The target is a four helix bundle protein from Bacteroidota.

Target sequence: MTKEELISRFRDFAIANAELIASLPFNIINKNYSNQLIRCSSSSSANYRAACRAKSTADFINKLKIVEEELDETLHFLDLLKHFNNDLSREIAELEKEGNELLSIIVSAINTIRNKIKT

Starting antibody Fv, with each chain numbered sequentially: VH: EVQLVESGGALVQPGRSLRLSCAASGFTFENVEMHWVRQAPGKGLEWVSGISSNSYQKGYADSVKGRFTISRDNAKNSLYLQVNSLRAEDTALYYCVKDRGDDDDDFLSADALDYWGQGTLVTVSS VL: DIVMTQFPLSLPVTPGEPASISCRSSQSLLFFFGNYTLDWYLQKPGQSPQLLIYLAKFRYSGVPDRFSGSGSGTDFTLKISRVEAEDVGVYYCMQSLDIITFGQGTRLEIK

Predicted structure:
Amino acid sequence: MTKEELISRFRDFAIANAELIASLPFNIINKNYSNQLIRCSSSSSANYRAACRAKSTADFINKLKIVEEELDETLHFLDLLKHFNNDLSREIAELEKEGNELLSIIVSAINTIRNKIKT
Amino acid sequence: EVQLVESGGALVQPGRSLRLSCAASGFTFENVEMHWVRQAPGKGLEWVSGISSNSYQKGYADSVKGRFTISRDNAKNSLYLQVNSLRAEDTALYYCVKDRGDDDDDFLSADALDYWGQGTLVTVSS
Amino acid sequence: DIVMTQFPLSLPVTPGEPASISCRSSQSLLFFFGNYTLDWYLQKPGQSPQLLIYLAKFRYSGVPDRFSGSGSGTDFTLKISRVEAEDVGVYYCMQSLDIITFGQGTRLEIK
Repeated sequence: MTKEELISRFRDFAIANAELIASLPFNIINKNYSNQLIRCSSSSSANYRAACRAKSTADFINKLKIVEEELDETLHFLDLLKHFNNDLSREIAELEKEGNELLSIIVSAINTIRNKIKT
Repeated sequence: EVQLVESGGALVQPGRSLRLSCAASGFTFENVEMHWVRQAPGKGLEWVSGISSNSYQKGYADSVKGRFTISRDNAKNSLYLQVNSLRAEDTALYYCVKDRGDDDDDFLSADALDYWGQGTLVTVSS
Repeated sequence: DIVMTQFPLSLPVTPGEPASISCRSSQSLLFFFGNYTLDWYLQKPGQSPQLLIYLAKFRYSGVPDRFSGSGSGTDFTLKISRVEAEDVGVYYCMQSLDIITFGQGTRLEIK
């Protein structure tokens, strides 16, 4: 998977989370969790783009760790929204699947780079 | 200072449409949830619609669902309400309303409607 | 929708005397951390509404300390310790736990 393909995939993920938010009932719980979800899902995309412009290997790893953190937080708010919106659990589960796949890719990239540094 | 200036209210026949506008200034409009609240002559307040800062969440009172559409243009600091298929019971003064917006890190904030415009009058009469 | 009911609908008061306005919701307004999503607004004659109290008990900036809010669950009260002439108008309670709804209003008048 190319760097450009993964950038596009993160962008599509951020858009898909925003589209989920647009389908939620307009109530205080959904408003609060949605504000967090859109922030962290958008930040994961923005920080991956920043990682692709890293100035050093250490900078790259640090930016990928930020992406990992933002993805983990995104999955957290998706789980909370799933709890309060049971009728949308299938749609939310599809986003959780993509979020977990992106997270696995980021963790694997960090581990690969760490192993290269050690050798 | 916060200012909210509504426009677009008019006298119209039932079944017609209007577009209400609100020009906002004195705060970071793109960070703030916005609302429309109406007041029929001599009557109480009725919430009509709300929109999140990024437009991804919108809400409508049951009395206007399917007929009214809220929107915003953050580049122009403007809030809109498209009001279609107008009925006599839609006759009211329509207020543009700012949510307080919580600058604190409290992600569990509730709505508080801290600034209200002067309103724009919609009269629906045959 | 959550129905908000105010009492009384009309409240004549003598200047300098206390006033109390009640608001009841059709369901609990409890939100996380013990907060209640209830506000109080005042609409003075010929003016737009203004925020007085949010989250049942917190005074908005610039609101005199003679105004206080209290209550929990479904029952809420706005108190004015000493009514002044400038307090004349219609008071509304509002809930924001779900789709925003207002009470019918309480008209406070000087007798």

All structures and binding outcomes here are computational predictions, and none has been measured.

The first design combines heavy-chain Q57R and F107I. Gln57, in CDR-H2, lies against the target's Ile21, Phe26 and Lys31, while Phe107, in CDR-H3, rests on its Tyr33 and Gln36. Predicted binding is reduced, so the starting sequence remains the parent. Arg57 keeps the same neighbors and heavy-chain Asp99 gains a salt bridge to target Lys31, but Ile107 only grazes target Asn32. Losing the aromatic contact could be the cost, as could putting a positive charge beside a lysine.

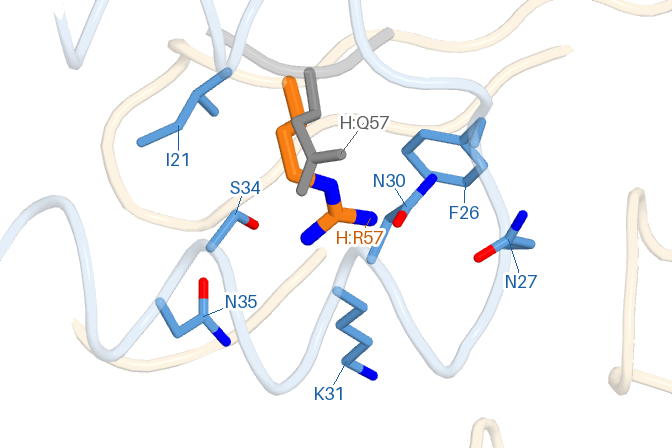
Heavy-chain Q57R near target Ile21, Phe26 and Lys31, with the old side chain in gray, the new one in orange and target residues in blue. These views use one predicted model apiece and draw its polar contacts as dashes; the description keeps to bonds found in a majority of the models.

Heavy-chain Q57M changes that same glutamine beside target Ile21, Phe26 and Lys31, this time alone. The modelled interface improves, and Met57 enters the parent sequence. It retains those contacts and also reaches target Leu24 and Asn30. Heavy-chain His35 now meets target Phe26, although Phe107 of that chain loses target Gln36. A flexible, nonpolar side chain probably suits this largely hydrophobic patch better than an amide does.

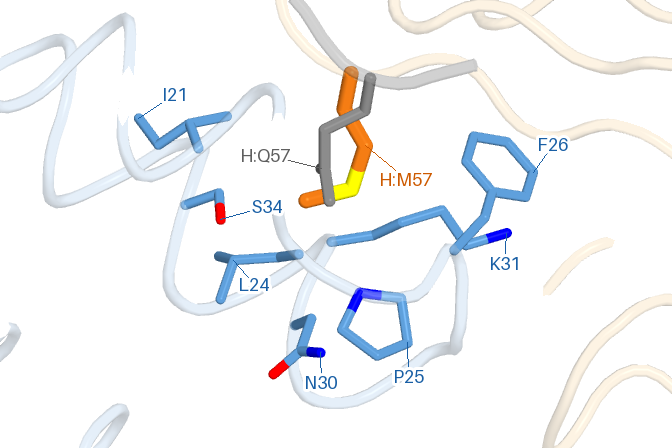
Heavy-chain Q57M with target Ile21, Leu24, Phe26, Asn30 and Lys31.

Next come heavy-chain G50H and light-chain S96I. Gly50, in CDR-H2, makes only marginal contact with target Phe26, as does Ser96, in CDR-L3, with target Ile28. The pair is inferior by the score and is dropped. His50 presses against Phe26, but heavy-chain His35 loses that ring, and Ile96 gets no more out of Ile28 than serine did. Heavy-chain Asp99 and Phe107 gain contacts with target Lys31 and Gln36, respectively, without making up the difference. Crowding around Phe26 is plausible, though either change could be responsible.

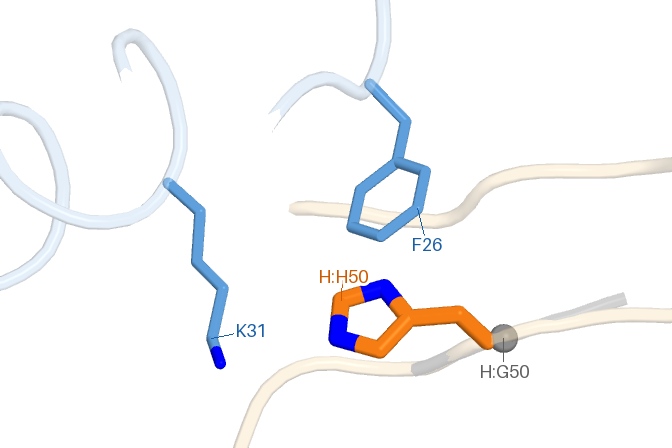
Heavy-chain G50H beside target Phe26 and Lys31.

Heavy-chain D111N is paired with light-chain F31L. Asp111, in CDR-H3, forms a salt bridge with target Lys31, and Phe31, in CDR-L1, leans on target Ile28. Predicted binding is essentially unchanged, and the parent sequence stays. Asn111 hydrogen bonds to the lysine, while Leu31 still covers the isoleucine. Each replacement seems to preserve enough of the original chemistry, though opposing effects could also be cancelling.

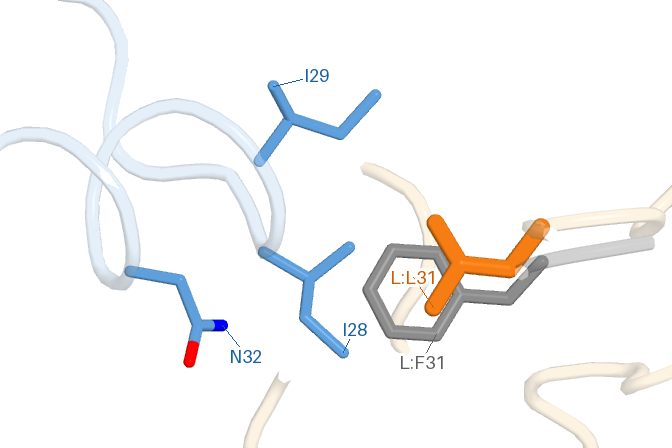
Light-chain F31L near target Ile28, Ile29 and Asn32.

Another design combines heavy-chain M57Q with light-chain F31M, replacing the methionine that spans target Ile21, Leu24, Phe26, Asn30 and Lys31 and the phenylalanine on target Ile28. Predicted affinity decreases, and neither change is kept. Gln57 gives up Leu24 and Asn30, while Met31 maintains contact with Ile28. Heavy-chain Phe107 picks up target Tyr33, but backbone hydrogen bonds disappear between heavy-chain Ser109 and target Asn32 and between light-chain Leu97 and target Ile28. The result agrees with the earlier preference for Met57, although the light-chain change may contribute.

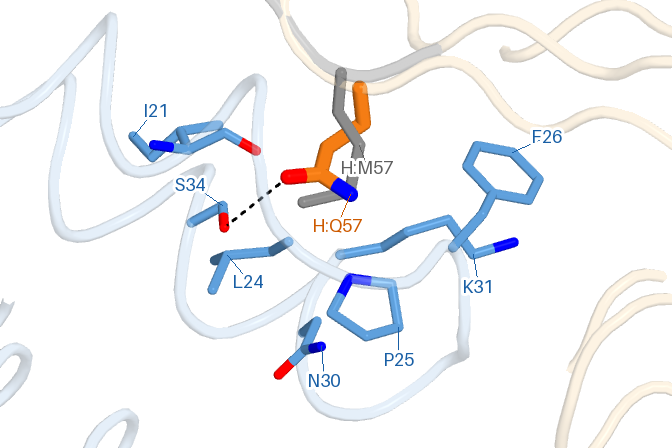
Heavy-chain M57Q with target Ile21, Leu24, Phe26, Asn30 and Lys31.

Tyrosines go into both CDR3 loops with heavy-chain D104Y and light-chain L97Y. Asp104 has no stable contact with the target, and Leu97 shares a backbone-to-backbone hydrogen bond with target Ile28. This design is superior by the score, so both changes join the parent sequence. Tyr97 preserves the hydrogen bond and adds packing against Ile28, whereas Tyr104 still has no consistent partner. The extra nonpolar contact is the more visible explanation, but removing a charge from the acidic CDR-H3 could matter too.

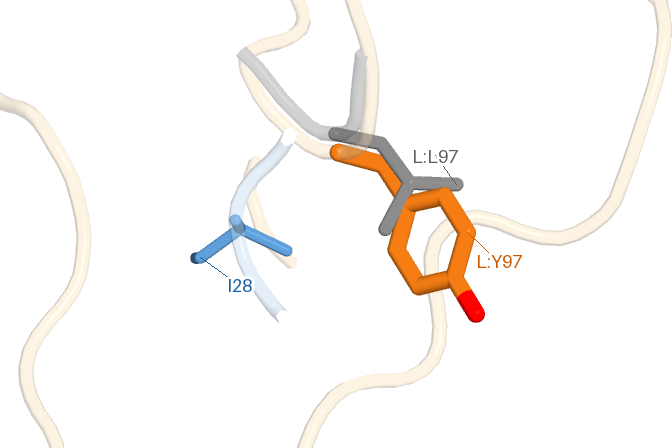
Light-chain L97Y beside target Ile28.

Heavy-chain G50V is then tried with light-chain F31M. Gly50 sits at the edge of target Phe26, and Phe31 now touches both Ile28 and Ile29 of the target. The modelled interface deteriorates sharply, and the design is discarded. No reliable bound arrangement emerges, so there are no new contacts to interpret. A branched side chain may fit poorly in the space glycine leaves, and methionine may be an imperfect substitute for the ring, but this pair cannot separate the two.

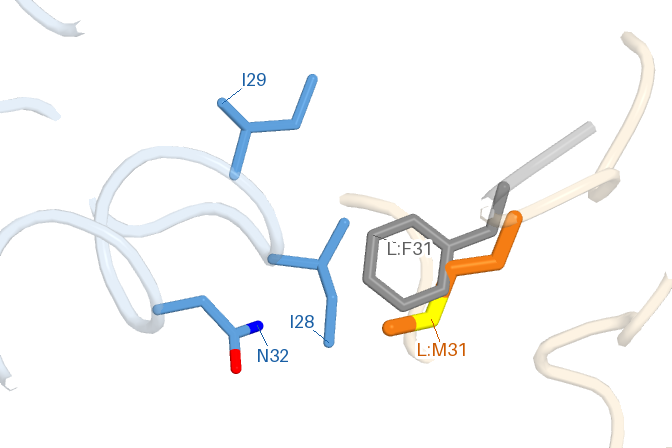
Light-chain F31M near target Ile28, Ile29 and Asn32.

Within CDR-H2, heavy-chain S52T and Y56L are made together. Ser52 just brushes target Phe26, while Tyr56 lies against the target's helical residues Ala18 and Ile38. Predicted affinity increases, and both are carried forward. Thr52 contacts target Lys31, and Leu56 adds target Ile21 to the tyrosine's former partners. Leucine may nestle among these aliphatic side chains better than a flat ring, and threonine's extra methyl may help cover the lysine's hydrocarbon stem. Their individual shares are unknown.

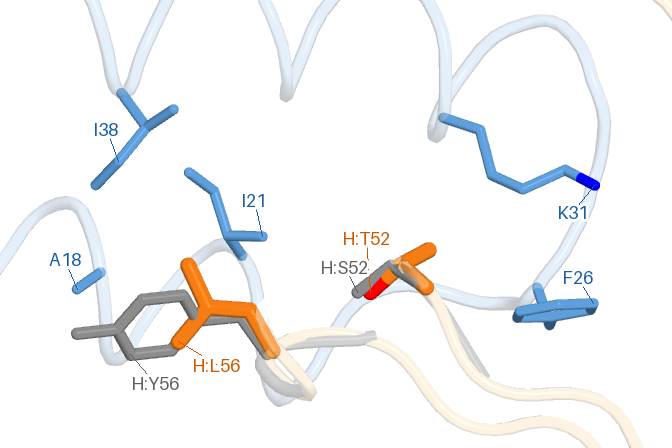
Heavy-chain Y56L and S52T with target Ala18, Ile21, Phe26, Lys31 and Ile38.

Heavy-chain N54S and G59R alter two more CDR-H2 residues, which lightly touch target Ile38 and Phe26, respectively. Predicted binding is greatly reduced, leaving the parent sequence as it was. The model cannot place the antibody on the target with confidence. Arginine would bring bulk and positive charge close to target Phe26 and Lys31, which makes it a suspect, but losing Asn54 could also disturb the loop.

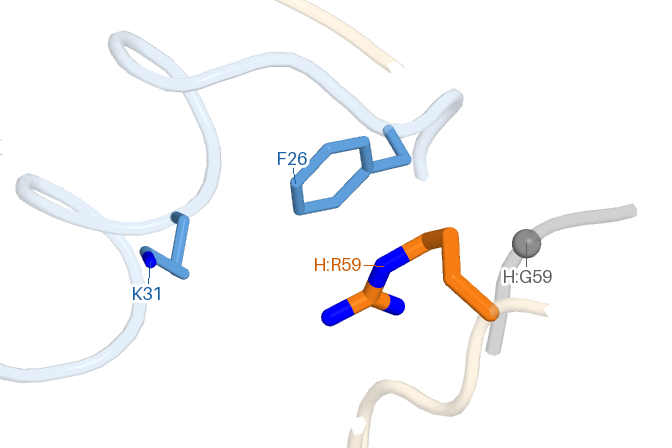
Heavy-chain G59R near target Phe26 and Lys31.

Light-chain I99G removes a CDR-L3 side chain that rests against target Phe26. Predicted binding is improved, and Gly99 becomes part of the parent sequence. Its backbone hydrogen bonds to the backbone of Phe26, light-chain Asp98 gains contact with target Asn27, and heavy-chain His35 meets the Phe26 ring again. The likely reason is that shedding bulk lets the two loops settle together, which is worth more here than the isoleucine's hydrophobic contact.

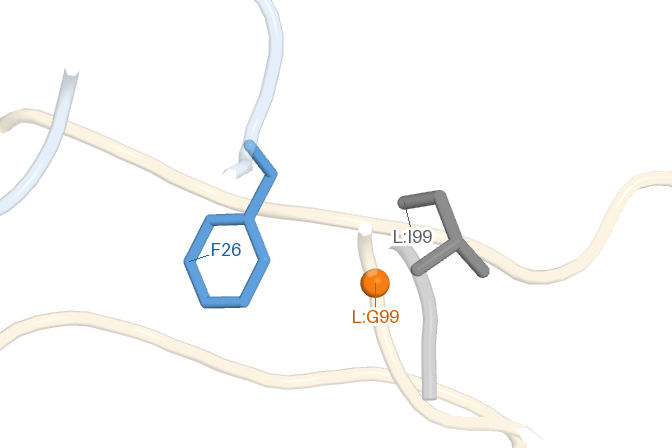
Light-chain I99G beside target Phe26.

Light-chain G99W puts a large aromatic group on that glycine, whose contact is the backbone hydrogen bond to target Phe26. The modelled interface deteriorates, so glycine stays. Trp99 retains the hydrogen bond and adds side-chain contact with Phe26, so the contacts alone do not explain the decline. Since glycine outperforms both isoleucine and tryptophan, bulk here may carry a cost in crowding or loop strain.

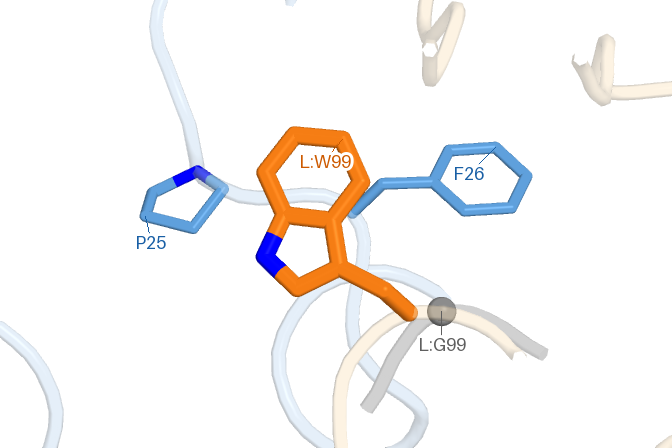
Light-chain G99W with target Pro25 and Phe26.

Heavy-chain N54Y replaces the asparagine that skims target Ile38. The design is inferior by the score and is set aside. Tyr54 finds no lasting partner on the target, and nearby heavy-chain Leu56 loses target Ala18. Asn54 may therefore matter more for shaping CDR-H2 than for its own slight contact.

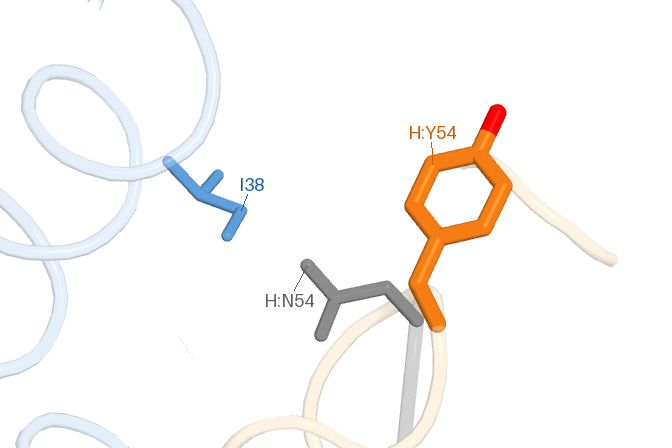
Heavy-chain N54Y near target Ile38.

Heavy-chain L56M comes with light-chain F31Q. Leu56 contacts target Ala18, Ile21 and Ile38, and Phe31 covers target Ile28 and Ile29. Predicted affinity decreases steeply, and both changes are rejected. Met56 loses Ile38, while Gln31 keeps only a glancing contact with Ile28. Light-chain Phe32 reaches target Phe84, but heavy-chain Ser109 loses its backbone hydrogen bond to target Asn32. Thinner coverage of two hydrophobic patches probably accounts for the drop, with polar glutamine an especially poor chemical match for isoleucines.

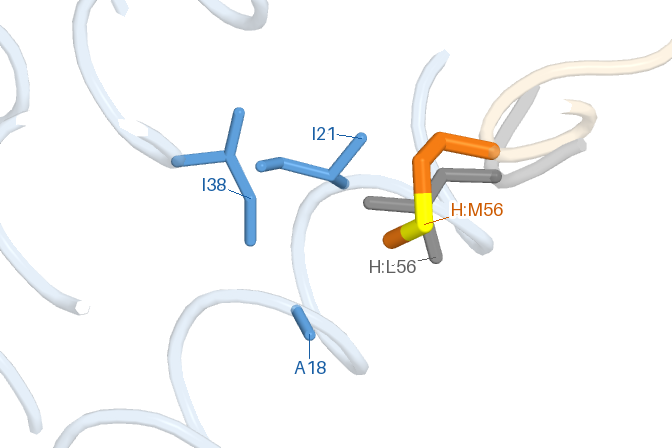
Heavy-chain L56M with target Ala18, Ile21 and Ile38.

Heavy-chain G50V is now made alone, at the glycine bordering target Phe26. Predicted binding is reduced, and the parent sequence keeps Gly50. Val50 does contact the ring, but heavy-chain His35 and framework Trp47 both lose it. As with histidine at this position, the added side chain appears to displace Phe26 from its existing partners. The decline is milder than when G50V accompanied light-chain F31M, though the parent has also changed since then.

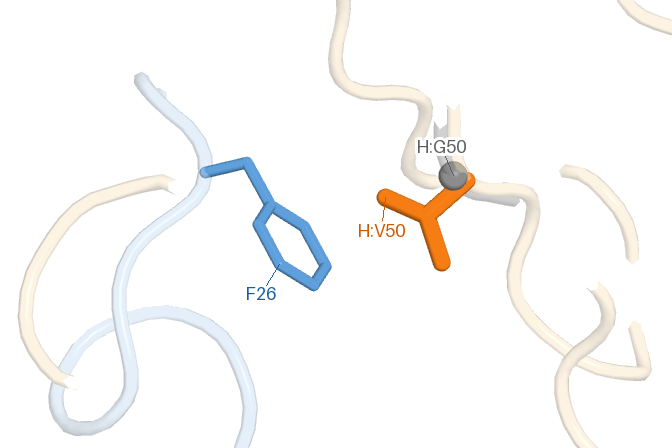
Heavy-chain G50V beside target Phe26.

Light-chain T37G and Y97G remove side chains from CDR-L1 and CDR-L3. Both Thr37 and Tyr97 lie against target Ile28, and Tyr97 also hydrogen bonds to its backbone. The modelled interface deteriorates severely, so neither change is retained. Gly37 has no persistent contact, and Gly97 merely grazes target Asn27 and Ile28, without the hydrogen bond. Light-chain Phe31 also loses target Ile29, and light-chain Asp98 loses Asn27. The pair probably dismantles the cradle around Ile28 and loosens the neighboring loops.

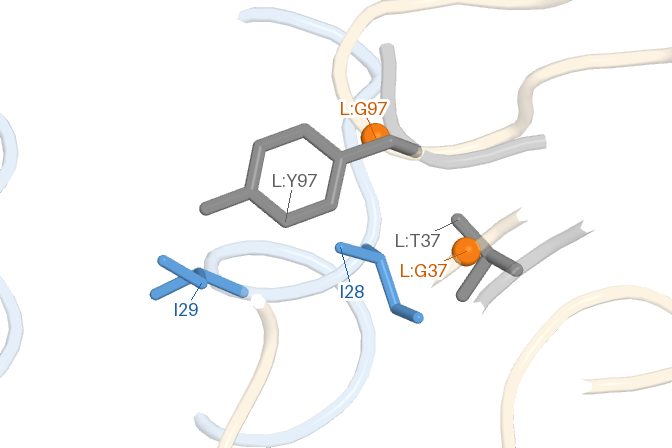
Light-chain Y97G and T37G with target Ile28 and Ile29.

The best design overall carries heavy-chain S52T, Y56L, Q57M and D104Y with light-chain L97Y and I99G. Its interface is confidently modelled, and its predicted binding is greatly improved over the start.

Final sequence: VH: EVQLVESGGALVQPGRSLRLSCAASGFTFENVEMHWVRQAPGKGLEWVSGITSNSLMKGYADSVKGRFTISRDNAKNSLYLQVNSLRAEDTALYYCVKDRGDDYDDFLSADALDYWGQGTLVTVSS VL: DIVMTQFPLSLPVTPGEPASISCRSSQSLLFFFGNYTLDWYLQKPGQSPQLLIYLAKFRYSGVPDRFSGSGSGTDFTLKISRVEAEDVGVYYCMQSYDGITFGQGTRLEIK

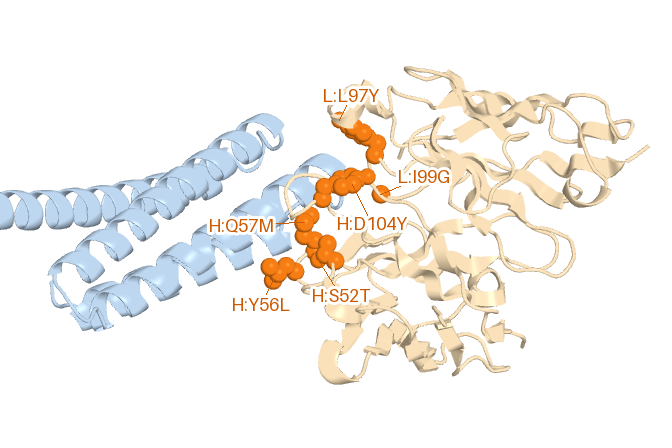
The whole final complex, with the target in pale blue, the antibody in pale orange and side chains that differ from the start as orange spheres.

For this target, the predictions favor a binder that wraps the stretch from Phe26 to Tyr33 and covers the adjoining hydrophobic patch. Heavy-chain Leu56 suits target Ala18, Ile21 and Ile38, while flexible, nonpolar Met57 extends that coverage to target Leu24 and Phe26. The Phe26 ring seems to need room: heavy-chain His35 and Trp47 supply the packing, with glycine preferred at heavy-chain 50 and light-chain 99, where the backbone provides a hydrogen bond. Heavy-chain Gly59 and Asn54 are also best left in place on this evidence.

Target Ile28 and Ile29 favor substantial, mostly nonpolar cover from light-chain Phe31, Phe32, Thr37 and Tyr97, with leucine apparently tolerated at 31. Target Lys31 pairs with heavy-chain Glu33 and Asp111, though a neutral hydrogen-bonding partner may suffice at 111, and heavy-chain Thr52 lies alongside it. Heavy-chain Leu108 and Ser109 engage target Asn32, and Asp106 of that chain hydrogen bonds to target Gln36.

The modelled results argue against filling the space around Phe26 and against stripping away or making polar the side chains around Ile28. More tentatively, they disfavor arginine near Lys31. An added contact can cost more than it brings, particularly when it displaces existing ones.